Researcher: The target is a bacterial DnaD domain-containing protein, or possibly one domain of it: MFFSVEFICSVGIPLSEIAITELGEFCNTFGSELIIEAVNRAIDENAPKWRYIRSILVSWEKKRVKTINDVAALDSQFEISK

The starting design is an antibody Fv: VH: DVQLQESGPSLVKPSQTLSLTCSVTGDPSKVNYLSWIRKFPGNRLEYMGFVAENGNTLYNPSLKSRISITRDTSKNQYYLDLNSVTTEDTATYYCANRSLKYWGQGTLVTVSA VL: DIVLTQSPATLSVTPGNSVSLSCRASQSVGTRLHWYQQKSHESPRLLIKYASVRLSGIPSRFSGSGSGTDFTLSINSVETEDFGMYFCQQSYNFPFTFGGGTKLEIK

Folding the sequences together gives this model.
Amino acid sequence: MFFSVEFICSVGIPLSEIAITELGEFCNTFGSELIIEAVNRAIDENAPKWRYIRSILVSWEKKRVKTINDVAALDSQFEISK
Amino acid sequence: DVQLQESGPSLVKPSQTLSLTCSVTGDPSKVNYLSWIRKFPGNRLEYMGFVAENGNTLYNPSLKSRISITRDTSKNQYYLDLNSVTTEDTATYYCANRSLKYWGQGTLVTVSA
Amino acid sequence: DIVLTQSPATLSVTPGNSVSLSCRASQSVGTRLHWYQQKSHESPRLLIKYASVRLSGIPSRFSGSGSGTDFTLSINSVETEDFGMYFCQQSYNFPFTFGGGTKLEIK
Repeated sequence: MFFSVEFICSVGIPLSEIAITELGEFCNTFGSELIIEAVNRAIDENAPKWRYIRSILVSWEKKRVKTINDVAALDSQFEISK
Repeated sequence: DVQLQESGPSLVKPSQTLSLTCSVTGDPSKVNYLSWIRKFPGNRLEYMGFVAENGNTLYNPSLKSRISITRDTSKNQYYLDLNSVTTEDTATYYCANRSLKYWGQGTLVTVSA
Repeated sequence: DIVLTQSPATLSVTPGNSVSLSCRASQSVGTRLHWYQQKSHESPRLLIKYASVRLSGIPSRFSGSGSGTDFTLSINSVETEDFGMYFCQQSYNFPFTFGGGTKLEIK
């Protein structure tokens, strides 16, 4: 599905051919909701670029994130560790 | 390490174009997207739209044919144009980054005959 | 547009007491709900992002909770500098929208 590529480009984030291939692989691991959230988080942090989005997705893969609720749990754990 | 400041006229007549400038100083990498937000009398906030680093824009549909947000990267300045204003456009106007973490001080614009 | 309804509109409290402010969304916004404080003659200040994550420099007496449609901002032991307006804001769907605000005032 190319919805994620269209979304990322629409918010002004350039994607190389290599980045599009990597995104396709992440789309097999994550649903579109999580991909969109990773993109939005990169934008929120003033880092609207593929390398930053990729770092978020790699971290979520390592932490076995499957749903938005899992992201919420990570946020709560981060807040507790402060 | 980043500061935003709105400037422009405080009084605009109905049917004219409201034009504002947001100047970014300090670390411009903290502002990859620039948003305009306004606060009406009575404390109602409205997100107006943003311009991305590459010039792409997204506008609130309530404003679509009247609003233009542009940028000049050489000056670290961003611009809001709102056409055909009425007294209902009287508000305090703010610029902010996309996540709305960094805000300008706001500028009150009154639309009055 | 996603409508955010804040309640109560005004909350009167004696300093030292604790309060909770409600924000309800007309449809799910996941956790993309953020809280701002705005004092008289100041710009909004982001307090809480993603429903529960406090920004650096925000006192620990502020906390947020909720997901989906029901969100709460809690202030434990309100201090005099906390009085002002509080807004919730969603960044789930464009256009982003704000709640109507809760005014926190001295009792």

How does it sit?

Modeller: The heavy chain covers target Val11, Gly12, Ile43 and Pro48, and reaches Asp44 and Asn46. The light chain lies along a largely acidic helical face that includes target Glu37, Asp44, Glu45, Asp75 and Glu79. Numbering is sequential along each chain. Every structure here comes from a model, and every binding effect is predicted by scoring those structures, with nothing measured.

Researcher: Take light p.Arg32Leu, in CDR-L1. What does the arginine touch, and how does the mutant fare?

Modeller: It lies against target Glu37 and Asn40 and forms salt bridges with Glu37 and Asp44, though the like-charged Arg41 is close. The mutant is predicted to bind far worse. Leucine meets target Ile36, Glu37 and Asn40 but cannot pair with acids, which probably explains the drop. Contacts shift elsewhere too, and light Lys49 loses its bridge to target Glu45.

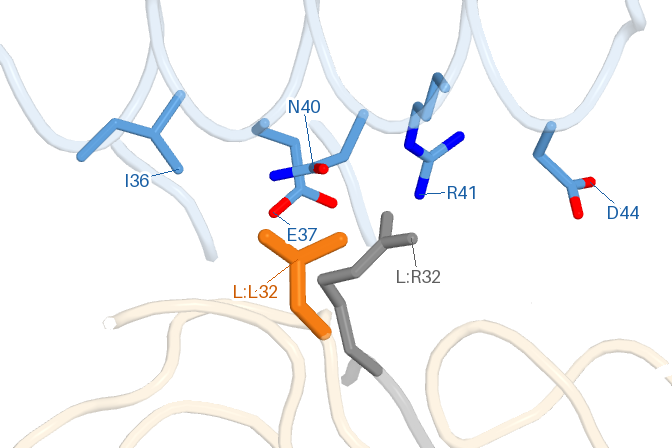
Light p.Arg32Leu near target Glu37, Asn40 and Asp44, with the old side chain gray, the new one orange and target residues blue. Throughout, dashed lines are the polar contacts of just the one model drawn; a bond that most other predictions lack is treated as absent in the text.

Researcher: And light p.Arg32Tyr, replacing the same two salt bridges?

Modeller: It is far inferior by the score. The model cannot place this mutant reliably, so its contacts are uncertain. Both replacements remove the positive charge, which suggests that this acidic patch needs it. Arginine stays.

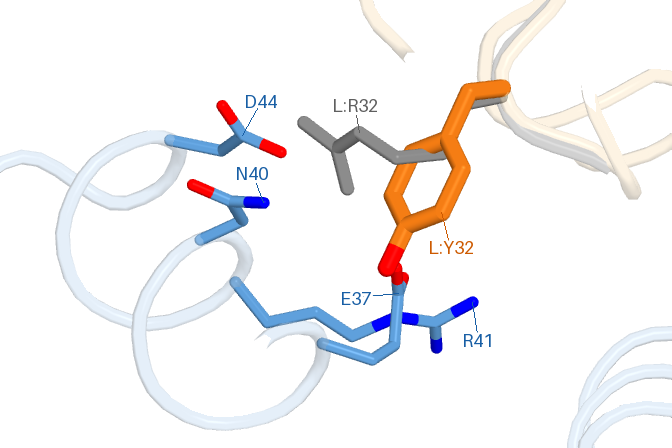
Light p.Arg32Tyr laid onto the earlier design's pose, beside target Glu37, Asn40, Arg41 and Asp44.

Researcher: What about light p.Val53Ile, in CDR-L2?

Modeller: Valine rests against target Asp75 and Phe78. This mutant is predicted to bind better and becomes the working design. Isoleucine keeps the same partners, so its extra carbon may simply fill the space beside the aromatic ring more snugly.

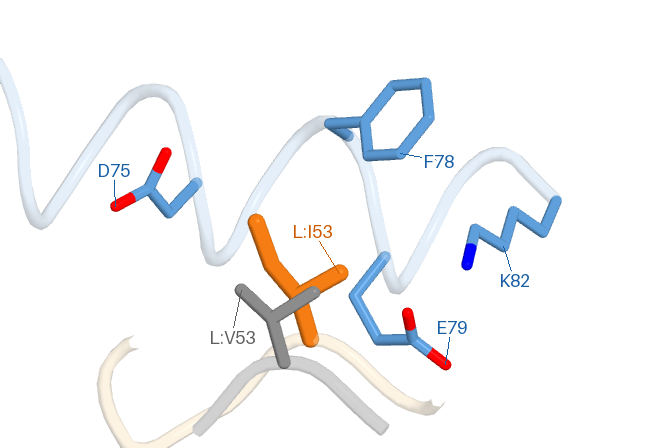
Light p.Val53Ile with target Asp75, Phe78, Glu79 and Lys82.

Researcher: How does heavy p.Leu58His compare with that?

Modeller: This CDR-H2 leucine has no lasting contact with the target. The mutant is superior by the score, so the edit is carried forward. Histidine leans on target Ser10 and hydrogen bonds to its backbone, plausibly adding an anchor that leucine's hydrocarbon cannot offer. Elsewhere, heavy Arg98 gains a hydrogen bond to target Asn40 and light Tyr92 meets target Glu33, while heavy Lys30 loses its backbone bond to target Asn46.

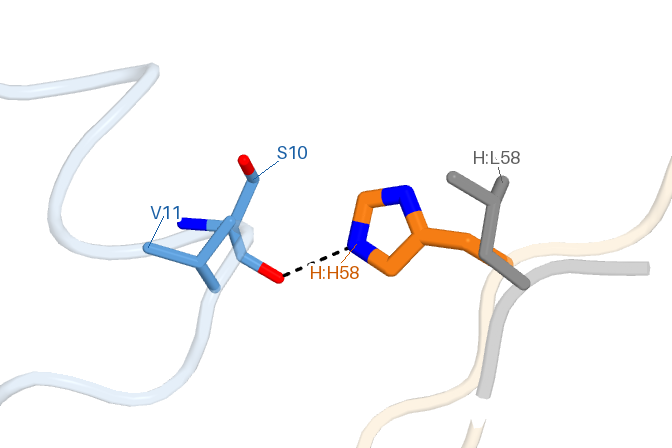
Heavy p.Leu58His beside target Ser10 and Val11.

Researcher: What happens with light p.Thr31Gln?

Modeller: Threonine hydrogen bonds to target Arg41 and touches Ala72. The mutant is predicted to bind worse, and we keep threonine. Glutamine retains the Ala72 contact but loses the bond, perhaps because its longer side chain puts the polar group in the wrong place.

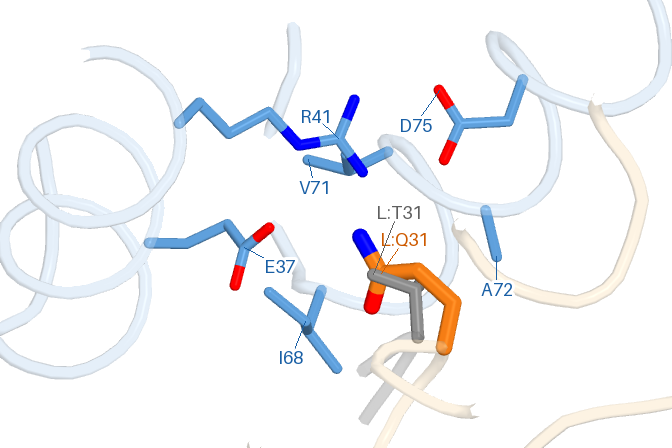
Light p.Thr31Gln among target residues including Glu37, Arg41 and Ala72.

Researcher: And heavy p.Ser99Asp, in CDR-H3?

Modeller: Serine sits against target Asp44. The score is about level, leaving the working design as it is. Aspartate makes the same contact, and heavy Lys30 regains its backbone bond to target Asn46. One might expect two neighbouring acids to repel, and the contacts do not explain why no net cost appears.

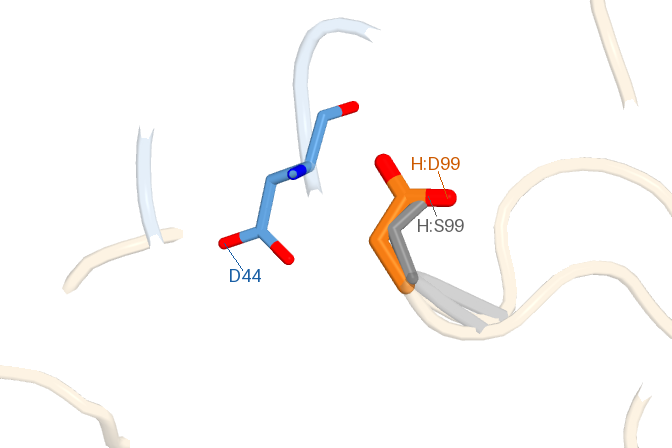
Heavy p.Ser99Asp next to target Asp44.

Researcher: What does light p.Ser52Thr do?

Modeller: Serine only grazes target Asp75, Ser76 and Glu79. Predicted binding is essentially unchanged, so serine remains. Threonine brushes the same residues, and another small, neutral hydroxyl side chain seems to suit this edge equally well.

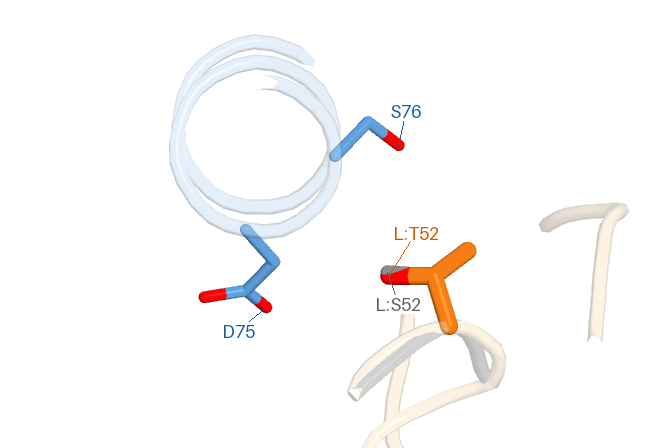
Light p.Ser52Thr near target Asp75 and Ser76.

Researcher: How about light p.Tyr50Glu?

Modeller: Tyrosine lies against target Arg41 and hydrogen bonds to Asp44. By the score this mutant is far inferior, and it is dropped. Glutamate forms a salt bridge with Arg41, but also brings negative charge close to target Glu37 and Asp44. That repulsion, with the loss of the ring and its hydrogen bond, probably outweighs the new pair. Light Arg54 also loses its bridge to target Glu79.

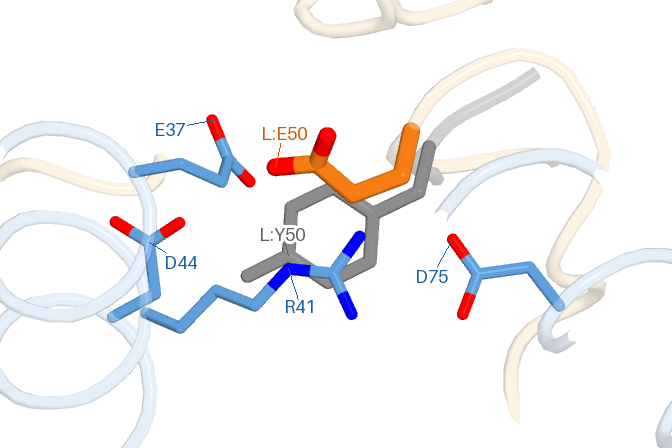
Light p.Tyr50Glu with target Glu37, Arg41, Asp44 and Asp75.

Researcher: And heavy p.Arg98Lys?

Modeller: Arginine hydrogen bonds to target Asn40, lies against Ile43 and forms a salt bridge with Asp44. The mutant is predicted to bind about as well, and is not adopted. Lysine keeps only the Ile43 contact. The polar links may therefore add little, or a nearby positive charge may be enough.

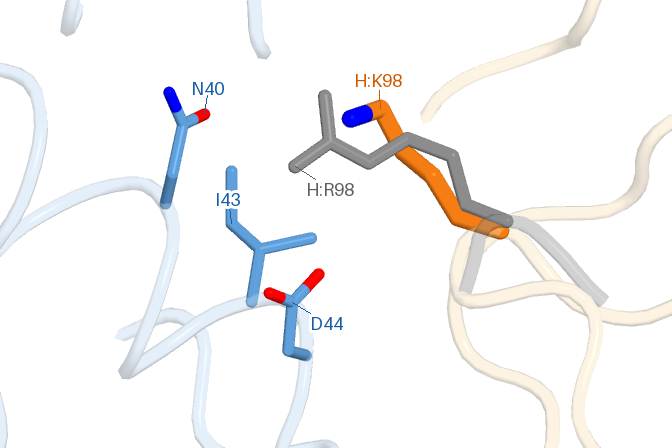
Heavy p.Arg98Lys with target Asn40, Ile43 and Asp44.

Researcher: Back at light position 52, what about p.Ser52Glu?

Modeller: The serine, as before, just skims target Asp75, Ser76 and Glu79. Here the prediction is for far worse binding, so the edit is left out. Glutamate makes only glancing contact with target Ala72, and light Tyr92 no longer rests on target Glu33. The contacts do not account for so large a fall. Since threonine is tolerated, I suspect a longer, negative side chain is unwelcome near Asp75 and Glu79.

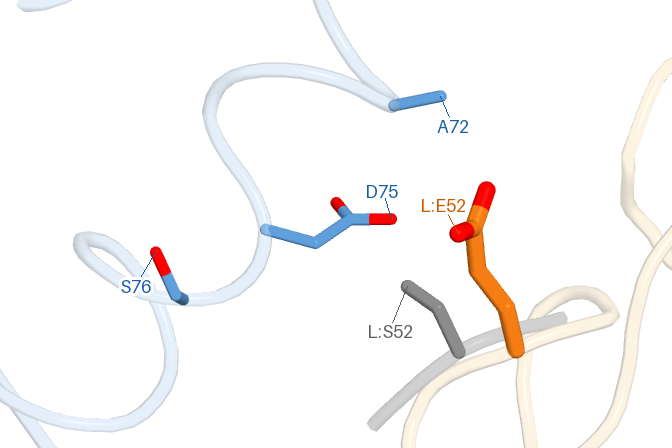
Light p.Ser52Glu near target Ala72, Asp75 and Ser76.

Researcher: What does heavy p.Asn32Lys give, in CDR-H1?

Modeller: Asparagine touches target Pro48. The mutant is predicted to bind better and takes over as the working design. Lysine lies across both Asn46 and Pro48 and hydrogen bonds to the Asn46 backbone. Heavy Ser29 also gains a backbone bond to target Asn46, and heavy Ala52 meets target Val11. Fuller coverage of this target loop is a likely reason.

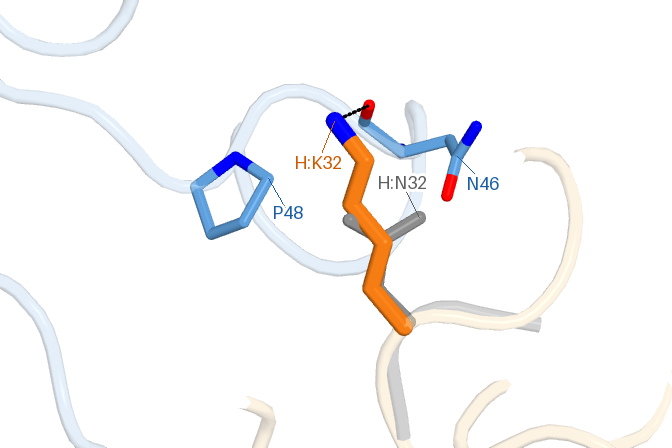
Heavy p.Asn32Lys beside target Asn46 and Pro48.

Researcher: Then heavy p.Lys32Leu, replacing that lysine with its backbone bond and its contacts to Asn46 and Pro48?

Modeller: The two are comparable by the score, and lysine is retained. Leucine still covers both target residues, although its position's hydrogen bond and that of heavy Ser29 are gone. This suggests that the advantage over asparagine comes mainly from packing against the loop, without needing a charge.

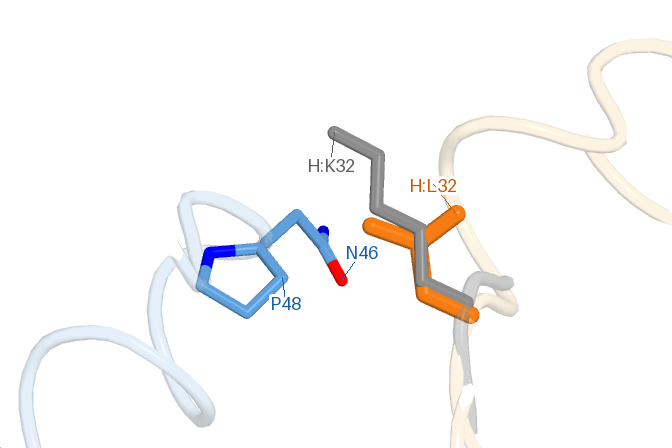
Heavy p.Lys32Leu beside target Asn46 and Pro48.

Researcher: What about heavy p.Glu53Tyr?

Modeller: Glutamate scarcely reaches target Pro48. Predicted binding stays much the same, so the edit is not kept. Tyrosine settles against target Gly12 and Pro48 and hydrogen bonds to both backbones, while heavy Ala52 loses contact with target Val11. The gain and loss may cancel; extra contacts need not improve a design.

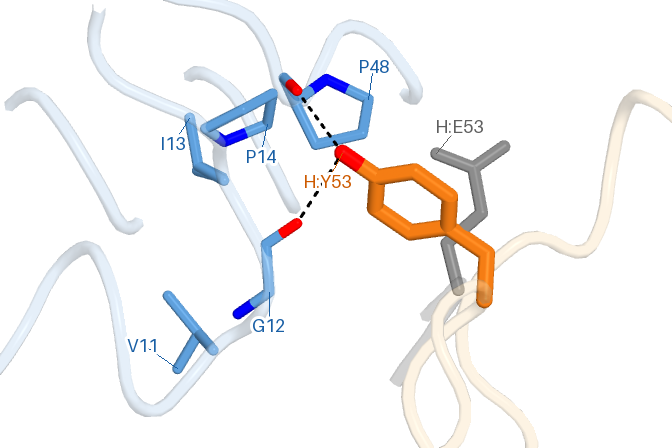
Heavy p.Glu53Tyr with target Val11, Gly12, Ile13, Pro14 and Pro48.

Researcher: And heavy p.Ser29Tyr?

Modeller: Serine bonds through its own backbone to target Asn46. The score shows no real difference, and serine stays. Tyrosine preserves the bond, presumably because a main-chain interaction depends little on the side chain attached.

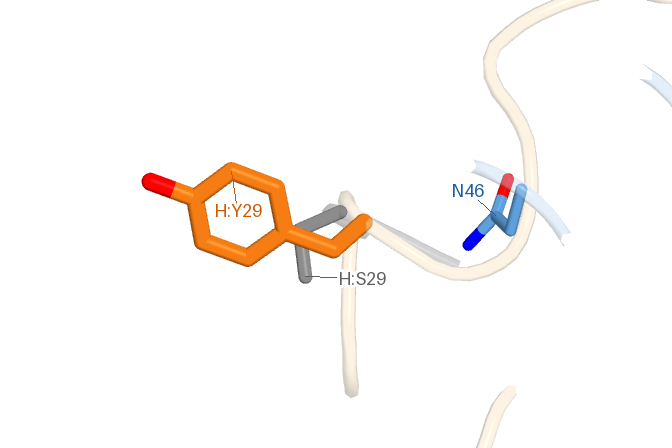
Heavy p.Ser29Tyr near target Asn46.

Researcher: How does light p.Arg54Ser fare?

Modeller: Arginine's backbone bonds to target Glu79 and Lys82, while its side chain lies against Glu79 in a salt bridge. The mutant is predicted to bind similarly, so the working design stands. Serine keeps both backbone bonds and adds its own hydrogen bond to Glu79, which apparently makes the salt bridge dispensable.

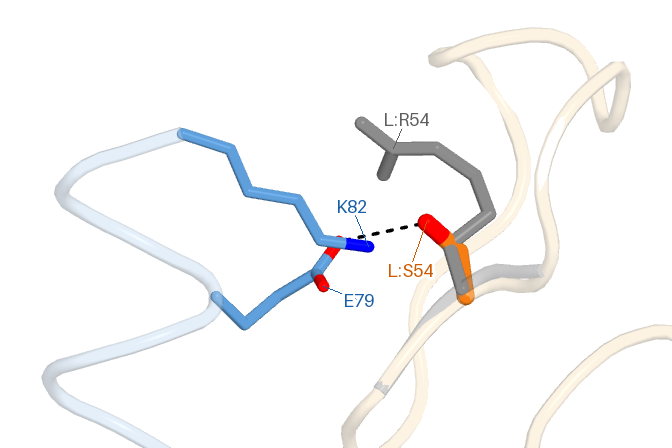
Light p.Arg54Ser with target Glu79 and Lys82.

Researcher: What of light p.Lys49His, in the framework?

Modeller: Lysine forms a salt bridge with target Glu45. The mutant is roughly equal by the score and is not taken forward. Histidine has no consistent target contact, so that bridge seems to contribute little.

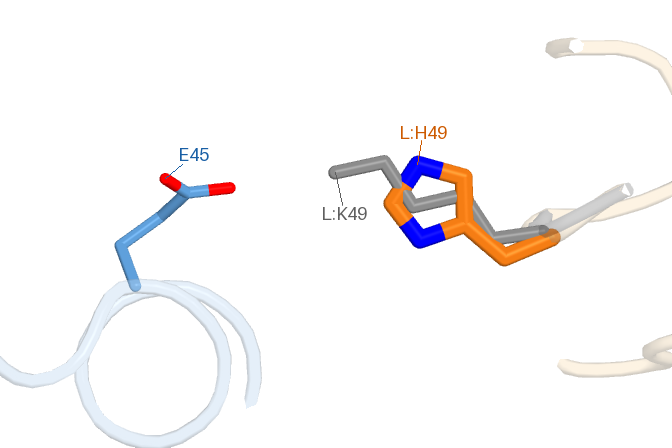
Light p.Lys49His near target Glu45.

Researcher: And light p.Tyr92Lys, in CDR-L3?

Modeller: Tyrosine rests on target Glu33 and hydrogen bonds to it. Predicted binding hardly moves, and tyrosine remains. Lysine also lies against Glu33, trading the hydrogen bond for a salt bridge of seemingly similar worth.

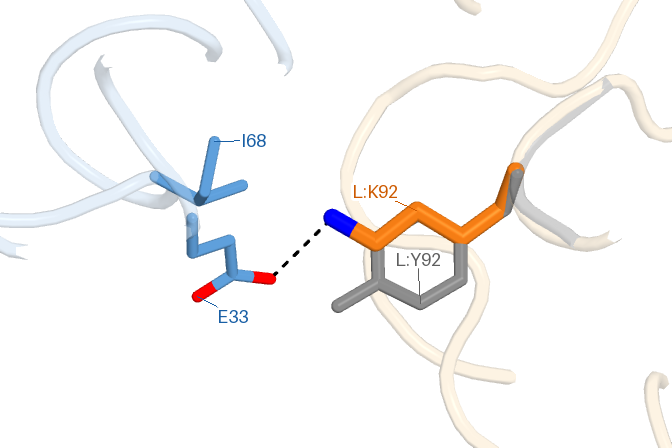
Light p.Tyr92Lys with target Glu33 and Ile68.

Researcher: Which design comes out best overall?

Modeller: The one carrying heavy p.Asn32Lys + p.Leu58His and light p.Val53Ile. It is predicted to bind far better than the start, and its interface is modelled with confidence. Its sequence is: VH: DVQLQESGPSLVKPSQTLSLTCSVTGDPSKVKYLSWIRKFPGNRLEYMGFVAENGNTHYNPSLKSRISITRDTSKNQYYLDLNSVTTEDTATYYCANRSLKYWGQGTLVTVSA VL: DIVLTQSPATLSVTPGNSVSLSCRASQSVGTRLHWYQQKSHESPRLLIKYASIRLSGIPSRFSGSGSGTDFTLSINSVETEDFGMYFCQQSYNFPFTFGGGTKLEIK

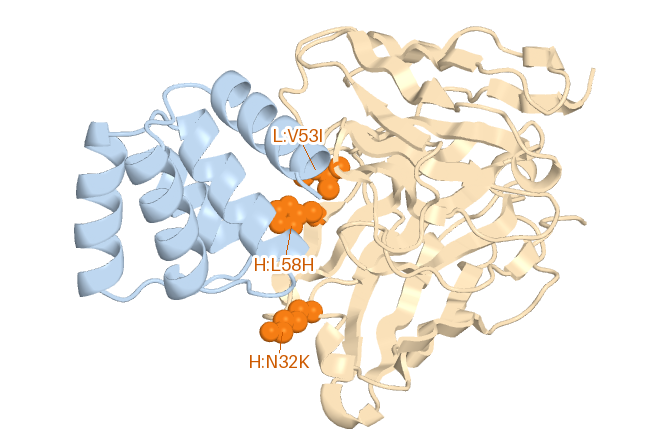
The whole final complex, with the target pale blue, the binder pale orange and side chains that differ from the start as orange spheres.

Researcher: So what does this target want from a binder?

Modeller: Around target Glu37, Arg41 and Asp44, the predictions favor arginine at light 32, tyrosine at light 50 and the short, hydrogen-bonding threonine at light 31. Further out, they favor isoleucine at light 53 against target Phe78, histidine at heavy 58 to reach the target Ser10 backbone, and lysine or leucine at heavy 32 to cover target Asn46 and Pro48. Heavy Tyr33 contacts target Val11, Ile43 and Pro48, but its importance is untested.

Salt bridges appear unequal in value: those from heavy 98, light 49 and light 54 can each be lost with little predicted effect. The changes to avoid are removing the positive charge at light 32, swapping light 31 for the longer glutamine, and placing glutamate at light 50 or 52, where the binder faces the target's acidic helices.